Client: The target is a carboxyltransferase domain-containing protein from Pseudomonadota, possibly just one domain of it: MTNPRSDVQWEALAEDAWLLRFGDTIDMAVNARVHDAATLLQALLPEVECVPAYASLLLRFDPMHWLDDRGTFDGHRLRSAIEAALRSAPAHRAAPREMTLPVCYDGADLHEVAAHTQLTTGEVIARHAAATYRVAMLGFAPGFPYLLGLDPALAMPRRSQPRLSVPAGSVAIGGSQTGIYPQALPGGWQLIGRTPVCLFDLAAASPSLLQPGDQVRFRAIDEHEYQQLAASTGRSA

My starting design is an 81-residue minibinder: MEKEAIKELIEIIEEFFEKLNGDSNKDVFEEFLKKIIKKAKKADSKKAKKFYRQYFDIMFLAALDHYGEPKDALVDFISEA

Predicted structure:
């Protein structure tokens, strides 16, 4: 069959958009390749916009910048430029930024997750906090991180009836993913805890706390520490 | 400007969840993406256009992960962004 680690698949989705697929399964190493490629292209070919996902990278460009001598779009020239950029010496990119987020694991669905996964609540918490996660992408709502690295034993179906308002800071599991609601939003993920940390703040120099490619760990805290941290950040819920 | 676009996006997300019924949730998601790209096309400023288009791109890629090969209708939407 194909060897997704040695081959990047190219697909033209539109006149001004190409998709690069780095693999056909969700994989931390494949995702690292996606982010490395995006970083390298933004440095060497800034006229090509990169949108990284789990195992794919969407490239958006202006075809008028890539014409041959006859004024026709020269996709071969563009592809060659991208390939040359991706072959350049390994980027001296710094190691991913690491963030540790405190979580009070008192979410309304914690017992349901424990029951469904046949684990104790303590085991759910221990497994969720033990993993190192990577922000694969920001989506759904501004600042919402889709995290790779959830222990497969913790996978959960979404709620059959989504909540109308999930509080900001809620930490949740949905499918094989975990994430944090940066604002109060409707949502169907299983709520296992809450963080006092503000993930999105328009007043900040960088509105989203987390960025694609960041590594995230969770540190379990009790309600007393939650209240202390919430008071120091201005978050009361 | 971005504050207003974010508020509009949250309203669209809320409408999306109101329409979920368990029967045709893929169709509800496609309608959601259509609404996002319409916002990008009608936005007054380059910043707002870029905000909605980037959001569409992210959710389009999430849909590819969920459904595999892109549907023709979704591919058409990415070309209009």
């Amino acid at each position: 069959m194909t060897n997704p680690r040695s081959d990047v698949q190219w697909e033209a989705l539109a006149e001004d958009a190409w998709l690069l697929r780095f693999g056909d399964t969700i994989d931390m190493a494949v995702n690292a390749r996606v982010h490395d490629a995006a970083t390298l292209l933004q440095a060497l070919l800034p006229e090509v916009e990169c949108v990284p996902a789990y195992a794919s990278l969407l490239l958006r460009f202006d075809p008028m910048h890539w014409l041959d001598d006859r004024g026709t779009f020269d996709g071969h020239r563009l592809r060659s430029a991208i390939e040359a950029a991706l072959r350049s010496a390994p980027a001296h990119r710094a190691a991913p930024r690491e963030m540790t987020l405190p979580v009070c694991y008192d979410g309304a669905d914690l017992h349901e997750v424990a029951a469904h996964t046949q684990l104790t609540t303590g085991e759910v918490i221990a497994r969720h906090a033990a993993a190192t996660y990577r922000v694969a992408m920001l989506g759904f709502a501004p600042g919402f991180p889709y995290l790779l690295g959830l222990d497969p034993a913790l996978a959960m179906p979404r709620r059959s009836q989504p909540r109308l308002s999930v509080p900001a800071g809620s930490v949740a599991i949905g499918g094989s993913q975990t994430g944090i609601y940066p604002q109060a939003l409707p949502g169907g993920w299983q709520l296992i805890g809450r963080t006092p940390v503000c993930l999105f703040d328009l007043a900040a120099a960088s509105p989203s706390l987390l960025q694609p490619g960041d590594q995230v760990r969770f540190r379990a805290i009790d309600e007393h520490e939650y209240q202390q941290l919430a008071a120091s950040t201005g978050r009361s819920a | 400007m971005e504050k207003e676009a974010i508020k509009e996006l949250i309203e669209i997300i809320e409408e999306f969840f109101e329409k979920l019924n368990g029967d045709s949730n893929k169709d509800v998601f496609e309608e959601f993406l259509k609404k996002i790209i319409k916002k990008a096309k009608k936005a007054d400023s380059k910043k707002a256009k870029k905000f909605y288009r980037q959001y569409f791109d992210i959710m389009f890629l999430a849909a590819l992960d969920h459904y595999g090969e892109p549907k023709d209708a979704l591919v058409d939407f990415i070309s209009e962004a």

How does it sit?

Consultant: Every structure and outcome here is computed, with nothing measured. The binder's first helix lays Ile6, Leu9, Ile10, Ile13 and Phe17 across a nonpolar target surface that includes Phe140, Pro142, Leu185, Pro186 and Phe200. Its third helix runs past the target's 137–140 stretch toward Ala53 and Leu58, with binder Arg53 and Asp57 forming salt bridges to target Glu49 and Arg60.

Client: What does Leu61Val/Asp65Glu do to the binder?

Consultant: It outperforms the start in silico and becomes the current lead. Asp65 only rests against target Tyr54, whereas Glu65, one carbon longer, hydrogen-bonds to the backbone of Tyr54, Ala55 and Ser56 and to the Ser56 side chain. Val61 keeps target Ala53 and Leu58 but gives up Val51. The new bonds are the likelier benefit, though the edits arrive together.

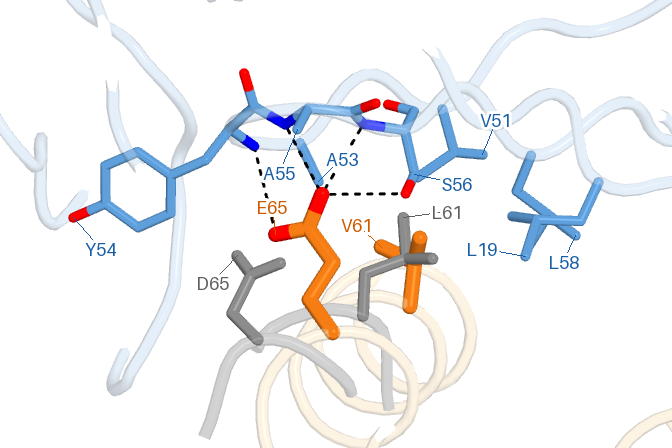
Asp65Glu and Leu61Val beside target Ala53 through Ser56 and Leu58, with old side chains gray, new ones orange and target residues blue. The close-ups each come from a single predicted structure, whose polar contacts are dashed; a bond that most other predictions lack is treated as absent in the text.

Client: And Glu2Arg/Asp57Glu/Pro70Glu?

Consultant: This variant underperforms the current lead in silico. Glu57 retains the salt bridge to target Arg60 but loses aspartate's packing against Leu58 and Arg60, which may be the cost. Binder position 2 touches target Leu202 either way, while position 70 loses its faint contacts.

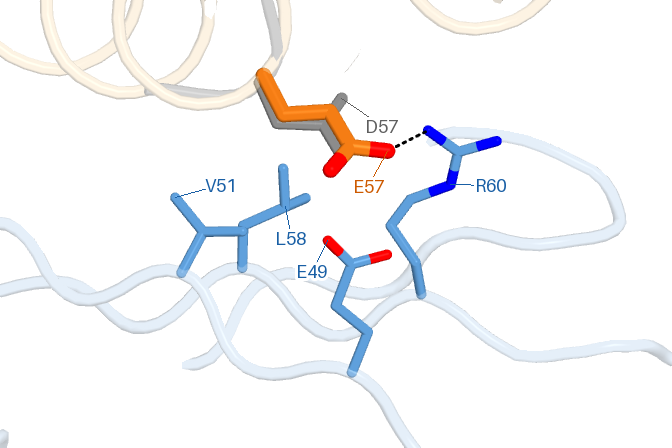
Asp57Glu near target Glu49, Leu58 and Arg60.

Client: What about Phe32Tyr/Met59Ser?

Consultant: The pair is predicted to be damaging. Met59 lies against target Gly139 and Phe140, and the short, polar serine makes no lasting contact. Tyr32 only grazes target Phe140, which probably cannot replace that nonpolar cover.

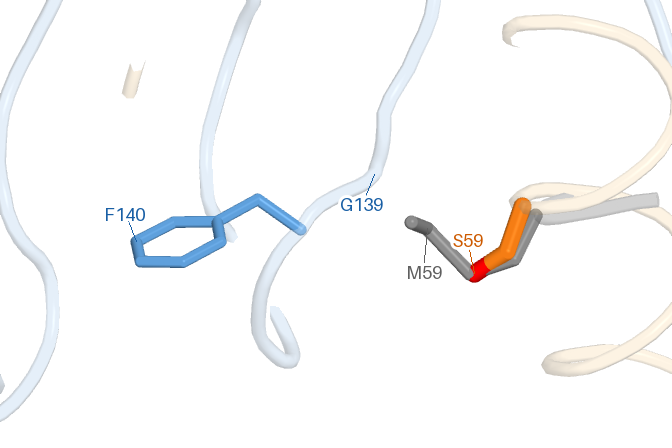
Met59Ser by target Gly139 and Phe140.

Client: How does Glu2Tyr/Ile58Phe fare?

Consultant: It underperforms in silico. Tyr2 still meets target Leu202, and Phe58 adds target Gly139 to isoleucine's contact with Leu138. Binder Ile13 shifts from target Ala141 and Leu185 to Pro186, so the added bulk may disturb the fit nearby.

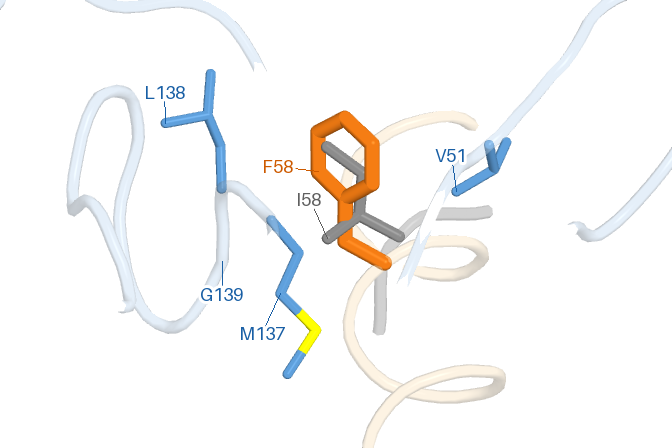
Ile58Phe near target Leu138 and Gly139.

Client: What happens with Asn21Met/Phe60Leu/Ala62Met?

Consultant: These edits are predicted to be advantageous, and all three enter the current lead. Ala62 hardly reaches target Met137, but Met62 settles against Met137, Gly139 and Tyr146, plausibly filling an empty nonpolar space. Leu60 trades a faint touch on target Leu13 for one on Leu58, and position 21 has no consistent contact in this comparison.

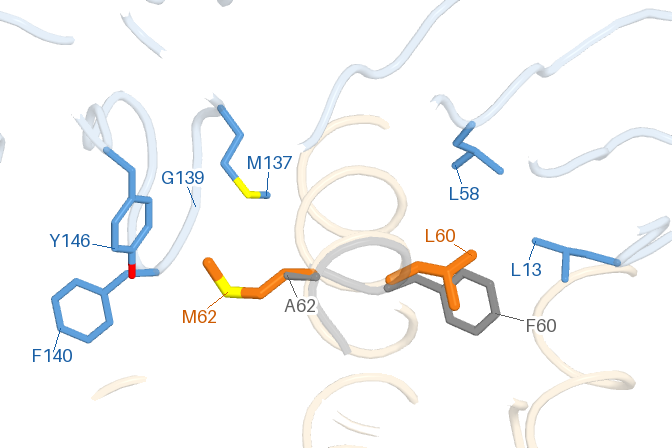
Ala62Met and Phe60Leu with target Leu13, Leu58, Met137, Gly139 and Tyr146.

Client: And Asp27Glu/Ile58Glu?

Consultant: The variant outperforms in silico and takes over as the current lead. The contacts don't explain why: binder position 27 stays off the target, and Glu58 leans on target Leu138 just as isoleucine does.

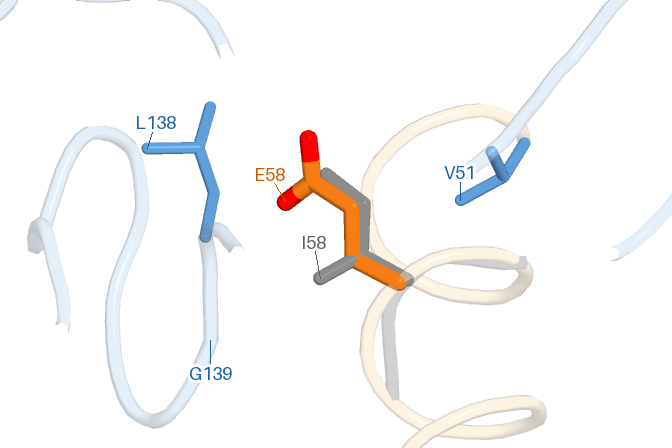
Ile58Glu beside target Val51, Leu138 and Gly139.

Client: What comes of Phe17Leu/Tyr55Gln?

Consultant: It is predicted to be severely damaging. Phe17 spans target Phe140, Pro162, Pro186 and Gly187, while leucine reaches only Phe140 and Pro186. Tyr55 hydrogen-bonds to the target's Phe140 backbone and lies along Phe140 through Pro142, but glutamine keeps only Pro142. Removing both rings probably leaves this patch poorly covered.

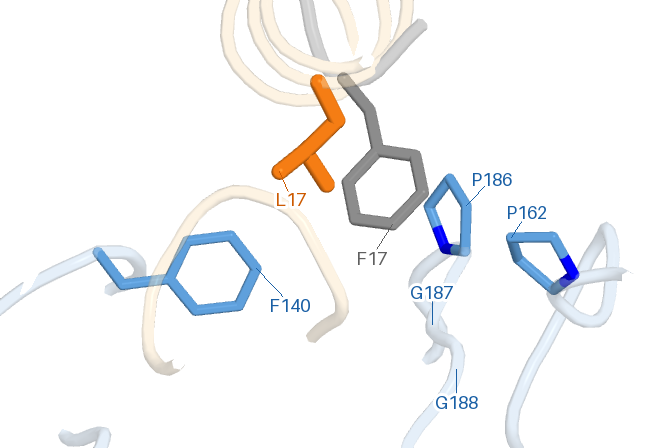
Phe17Leu among target Phe140, Pro162, Pro186 and Gly187.

Client: And Phe17Leu/Leu64Arg?

Consultant: That underperforms the current lead in silico. Leu17 again misses target Pro162 and Gly187. Arg64 preserves leucine's contacts with target Leu13 and Leu19 and gains a salt bridge to Glu11, though it sits near the like-charged Arg21. The lost ring is the suspect common to both Leu17 variants.

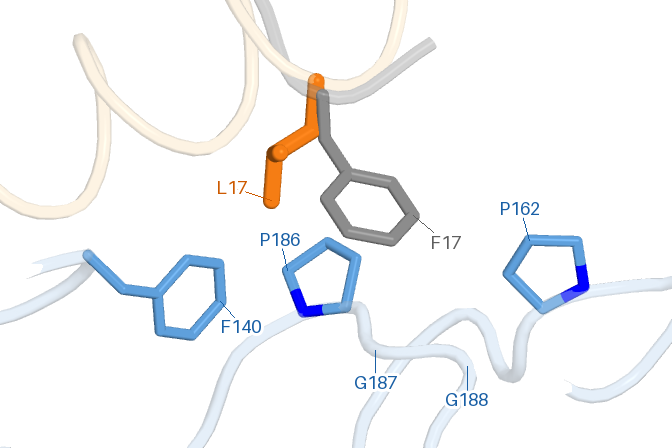
Phe17Leu facing target Phe140, Pro162 and Pro186.

Client: How about Ile13Ser/Tyr55Gln?

Consultant: The predictions mark it as damaging. Ser13 and Gln55 both hydrogen-bond to the target's Phe140 backbone. However, Ser13 loses isoleucine's packing on target Phe140 and Leu185, and Gln55 loses all of tyrosine's. Hydrogen bonds alone seem a poor substitute on this nonpolar surface.

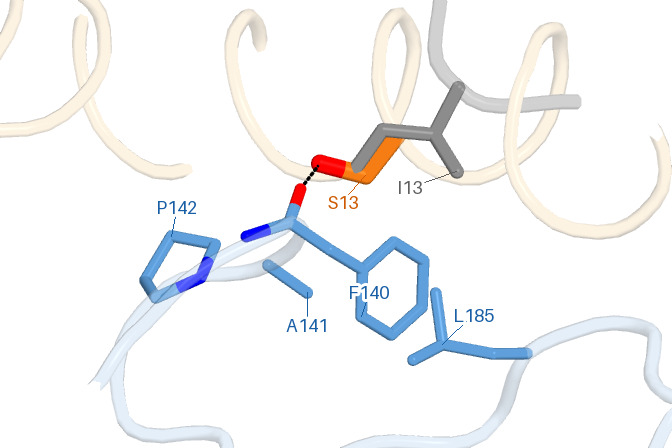
Ile13Ser near target Phe140, Ala141 and Leu185.

Client: What does Tyr55Trp/Val61Leu give?

Consultant: It underperforms by a wide margin in silico. Trp55 retains only target Pro142 and loses the bond to the Phe140 backbone, so a larger ring doesn't appear to replace tyrosine. Leu61 regains target Val51, but binder Leu64 comes off target Leu13 and Leu19.

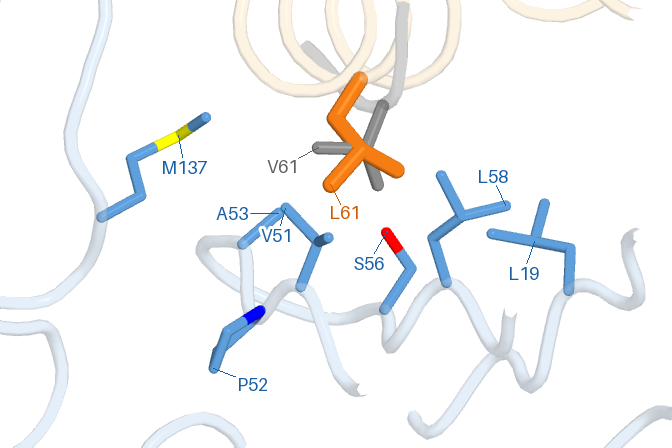
Val61Leu beside target Val51, Ala53 and Leu58.

Client: And Phe51Thr/Arg53Asn/Glu65Arg?

Consultant: Heavy damage is predicted, and the binder shifts on the target. Thr51 loses phenylalanine's contact with target Pro142, Asn53 gives up the salt bridge to target Glu49, and Arg65 forfeits all of glutamate's hydrogen bonds. With three anchors altered together, the blame cannot be divided.

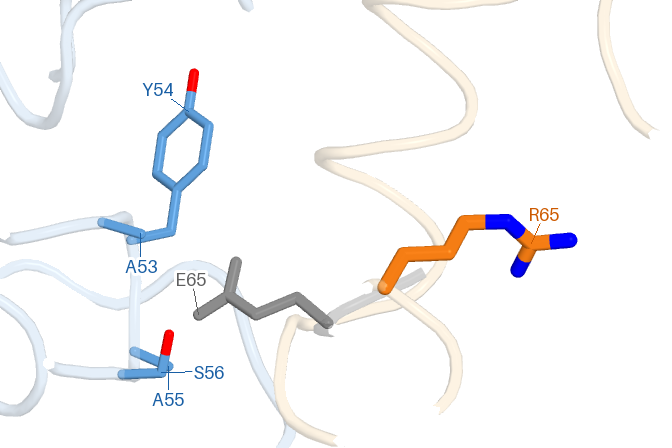
Glu65Arg by target Ala53, Tyr54, Ala55 and Ser56.

Client: What about Ile10Leu/Met59Val/Leu64Ile?

Consultant: In silico, it underperforms. Leu10 keeps target Gln183 and Leu185, but Val59 falls away from target Gly139 and Phe140, and Ile64 only brushes target Leu13 and Leu19. All three stay hydrophobic, which suggests that reach and shape matter too.

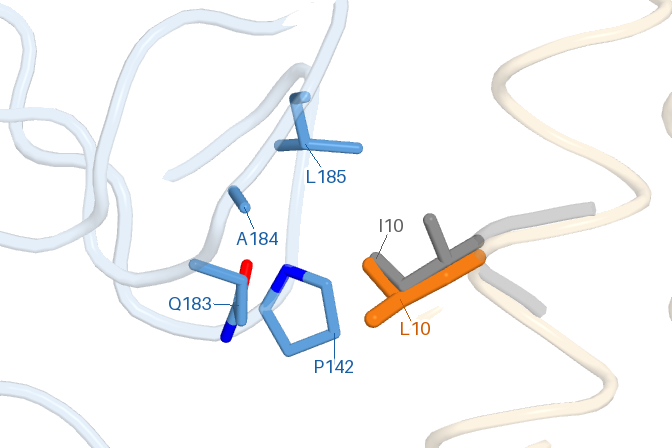
Ile10Leu against target Gln183 and Leu185.

Client: How does Lys47Arg/Leu64Arg compare?

Consultant: It is predicted to be tolerated, about level with the current lead, which stays. Like lysine, Arg47 rests on target Leu202 and hydrogen-bonds to its backbone. Arg64 keeps target Leu13 and exchanges Leu19 for a salt bridge to Glu11 and a backbone hydrogen bond with Arg21. This points further toward Leu17 as the problem in Phe17Leu/Leu64Arg.

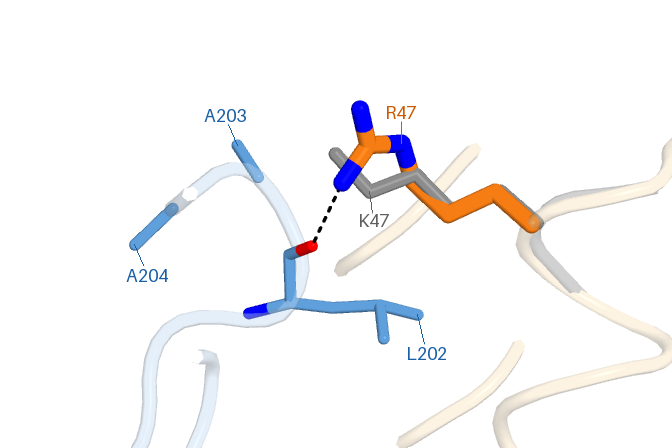
Lys47Arg near target Leu202, Ala203 and Ala204.

Client: And Phe56Pro/Val61Leu?

Consultant: The variant underperforms badly in silico, with the binder displaced. Phe56 scarcely touches target Arg60 and Pro56 has no stable contact, but proline lacks the backbone NH a helix needs and may distort the third helix. Leu61 again adds target Val51, while binder Ile13 leaves target Phe140 and Ala141.

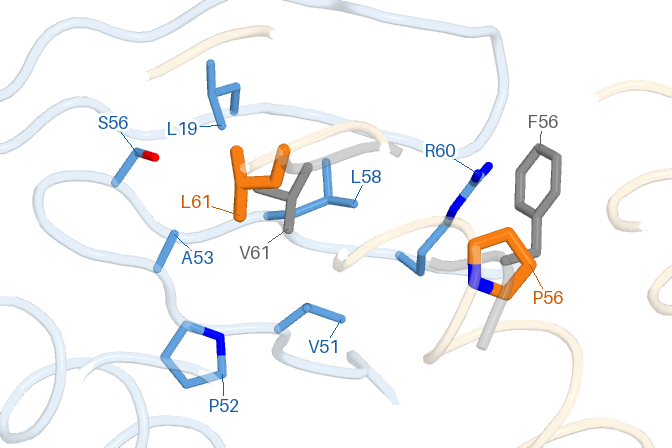
Val61Leu and Phe56Pro with target Val51, Ala53, Leu58 and Arg60.

Client: What does Asp57Ser/Glu69Lys do?

Consultant: It comes out about even in silico and isn't carried forward. Ser57 replaces the salt bridge to target Arg60 with a hydrogen bond and packs on Val51 instead of Leu58. It also removes a negative charge near target Glu49, which may offset the lost bridge. Binder position 69 only skims the target either way.

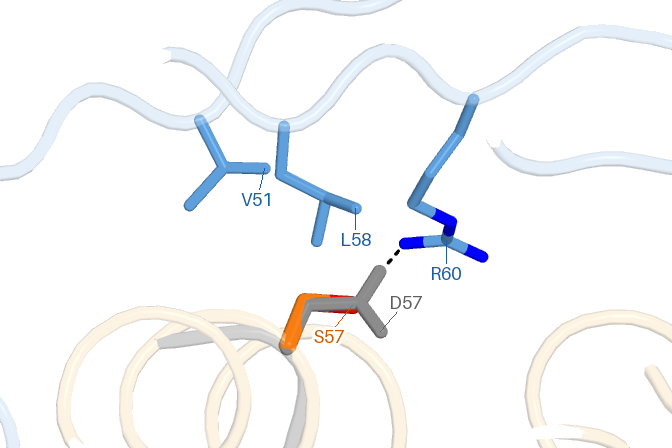
Asp57Ser near target Val51, Leu58 and Arg60.

Client: And Ile10Tyr/Glu69Tyr?

Consultant: This pair is predicted to be very damaging. Tyr10 keeps target Gln183 and Leu185 and adds Pro142, while Tyr69 loses a slight touch on target Arg21. Those contacts don't account for the drop, though a ring at binder position 10 could be too bulky.

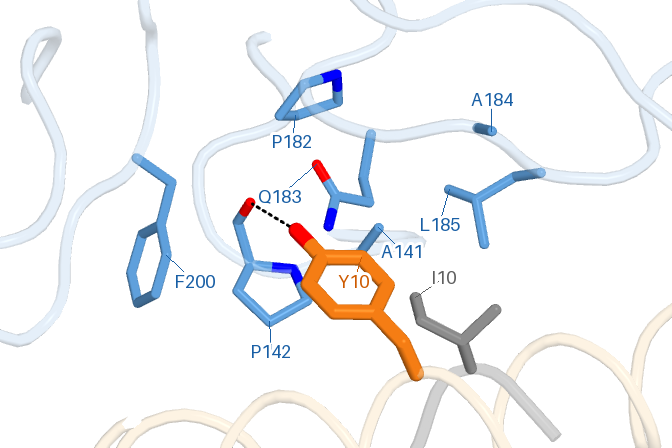
Ile10Tyr among target Pro142, Gln183 and Leu185.

Client: What about Glu58Arg/Leu64Arg?

Consultant: It sharply underperforms in silico. Arg58 moves from target Leu138 to Val51, and binder Ile10 and Ile13 both lose target Leu185. Arg64 again pairs with target Glu11, keeping Leu19 but not Leu13. Since Arg64 is tolerated alongside Arg47, the charge reversal at 58 is the likelier cause.

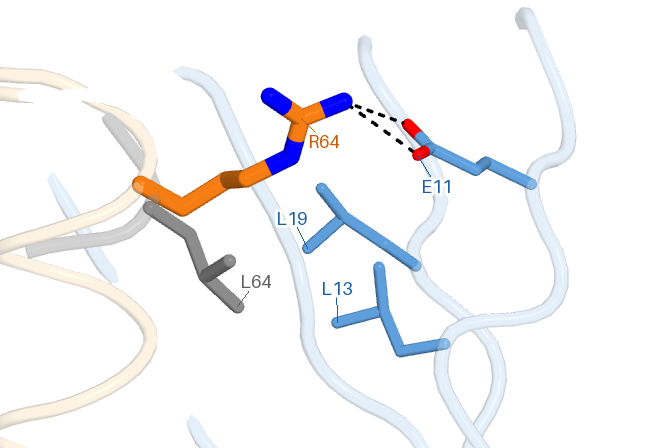
Leu64Arg beside target Glu11, Leu13 and Leu19.

Client: How does Glu65Lys/Glu69His fare?

Consultant: A large loss is predicted. His69 gains a hydrogen bond to target Glu11, but Lys65 abandons the target's Tyr54–Ser56 segment and merely grazes Asp24. As with arginine, a positive side chain presumably cannot replace a carboxylate that accepts hydrogen bonds from backbone NH groups.

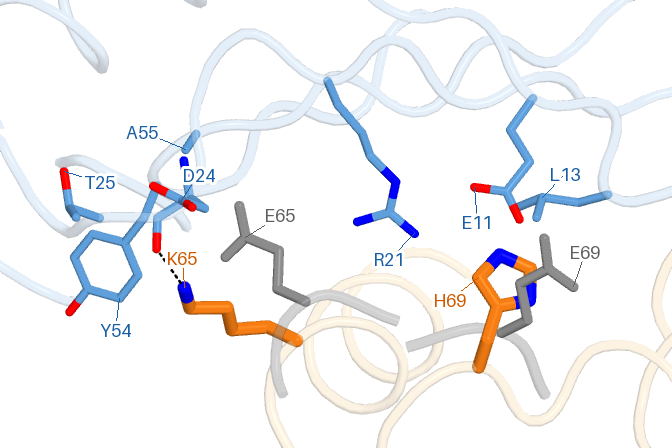
Glu65Lys and Glu69His with target Glu11, Asp24, Tyr54 and Ala55.

Client: Which design is best overall?

Consultant: The current lead, carrying Asn21Met/Asp27Glu/Ile58Glu/Phe60Leu/Leu61Val/Ala62Met/Asp65Glu. It far outperforms the start in silico, with a confidently predicted interface in which binder Met21 also rests on target Pro162. Its sequence is: MEKEAIKELIEIIEEFFEKLMGDSNKEVFEEFLKKIIKKAKKADSKKAKKFYRQYFDEMLVMALEHYGEPKDALVDFISEA

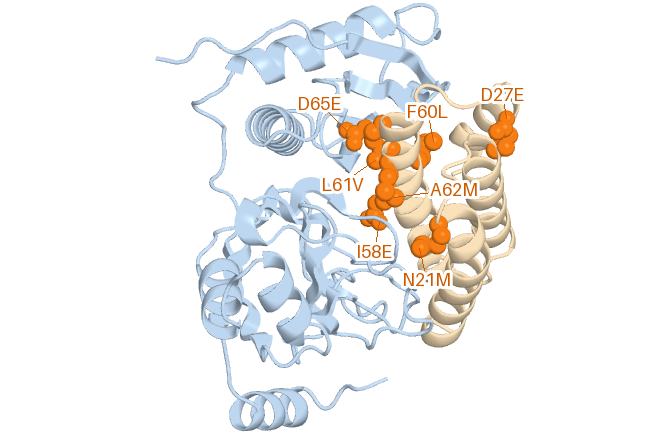
The final complex, with the target pale blue, the binder pale orange and side chains that differ from the start as orange spheres.

Client: So what does this target want from a binder?

Consultant: The predictions favor close nonpolar cover around target Phe140, Pro142, Leu185 and Pro186, supplied by binder Ile10, Ile13, Phe17, Phe51 and Tyr55, with the tyrosine also bonding to the backbone. They favor long, flexible methionines at binder positions 59 and 62 over the target's 137–140 stretch, and glutamate at 65 for the target's Tyr54–Ser56 backbone. Binder Val61, Glu58 and Arg53, which pairs with target Glu49, complete the preferred third helix, while positions 47, 57, 64 and 69 allow some latitude.

They disfavor positive charge at binder 58 or 65, smaller side chains at 13, 17 or 59, replacing Tyr55, rings at 10 or 58, and proline within the third helix. Every variant combines edits, so each preference for a single position remains an inference.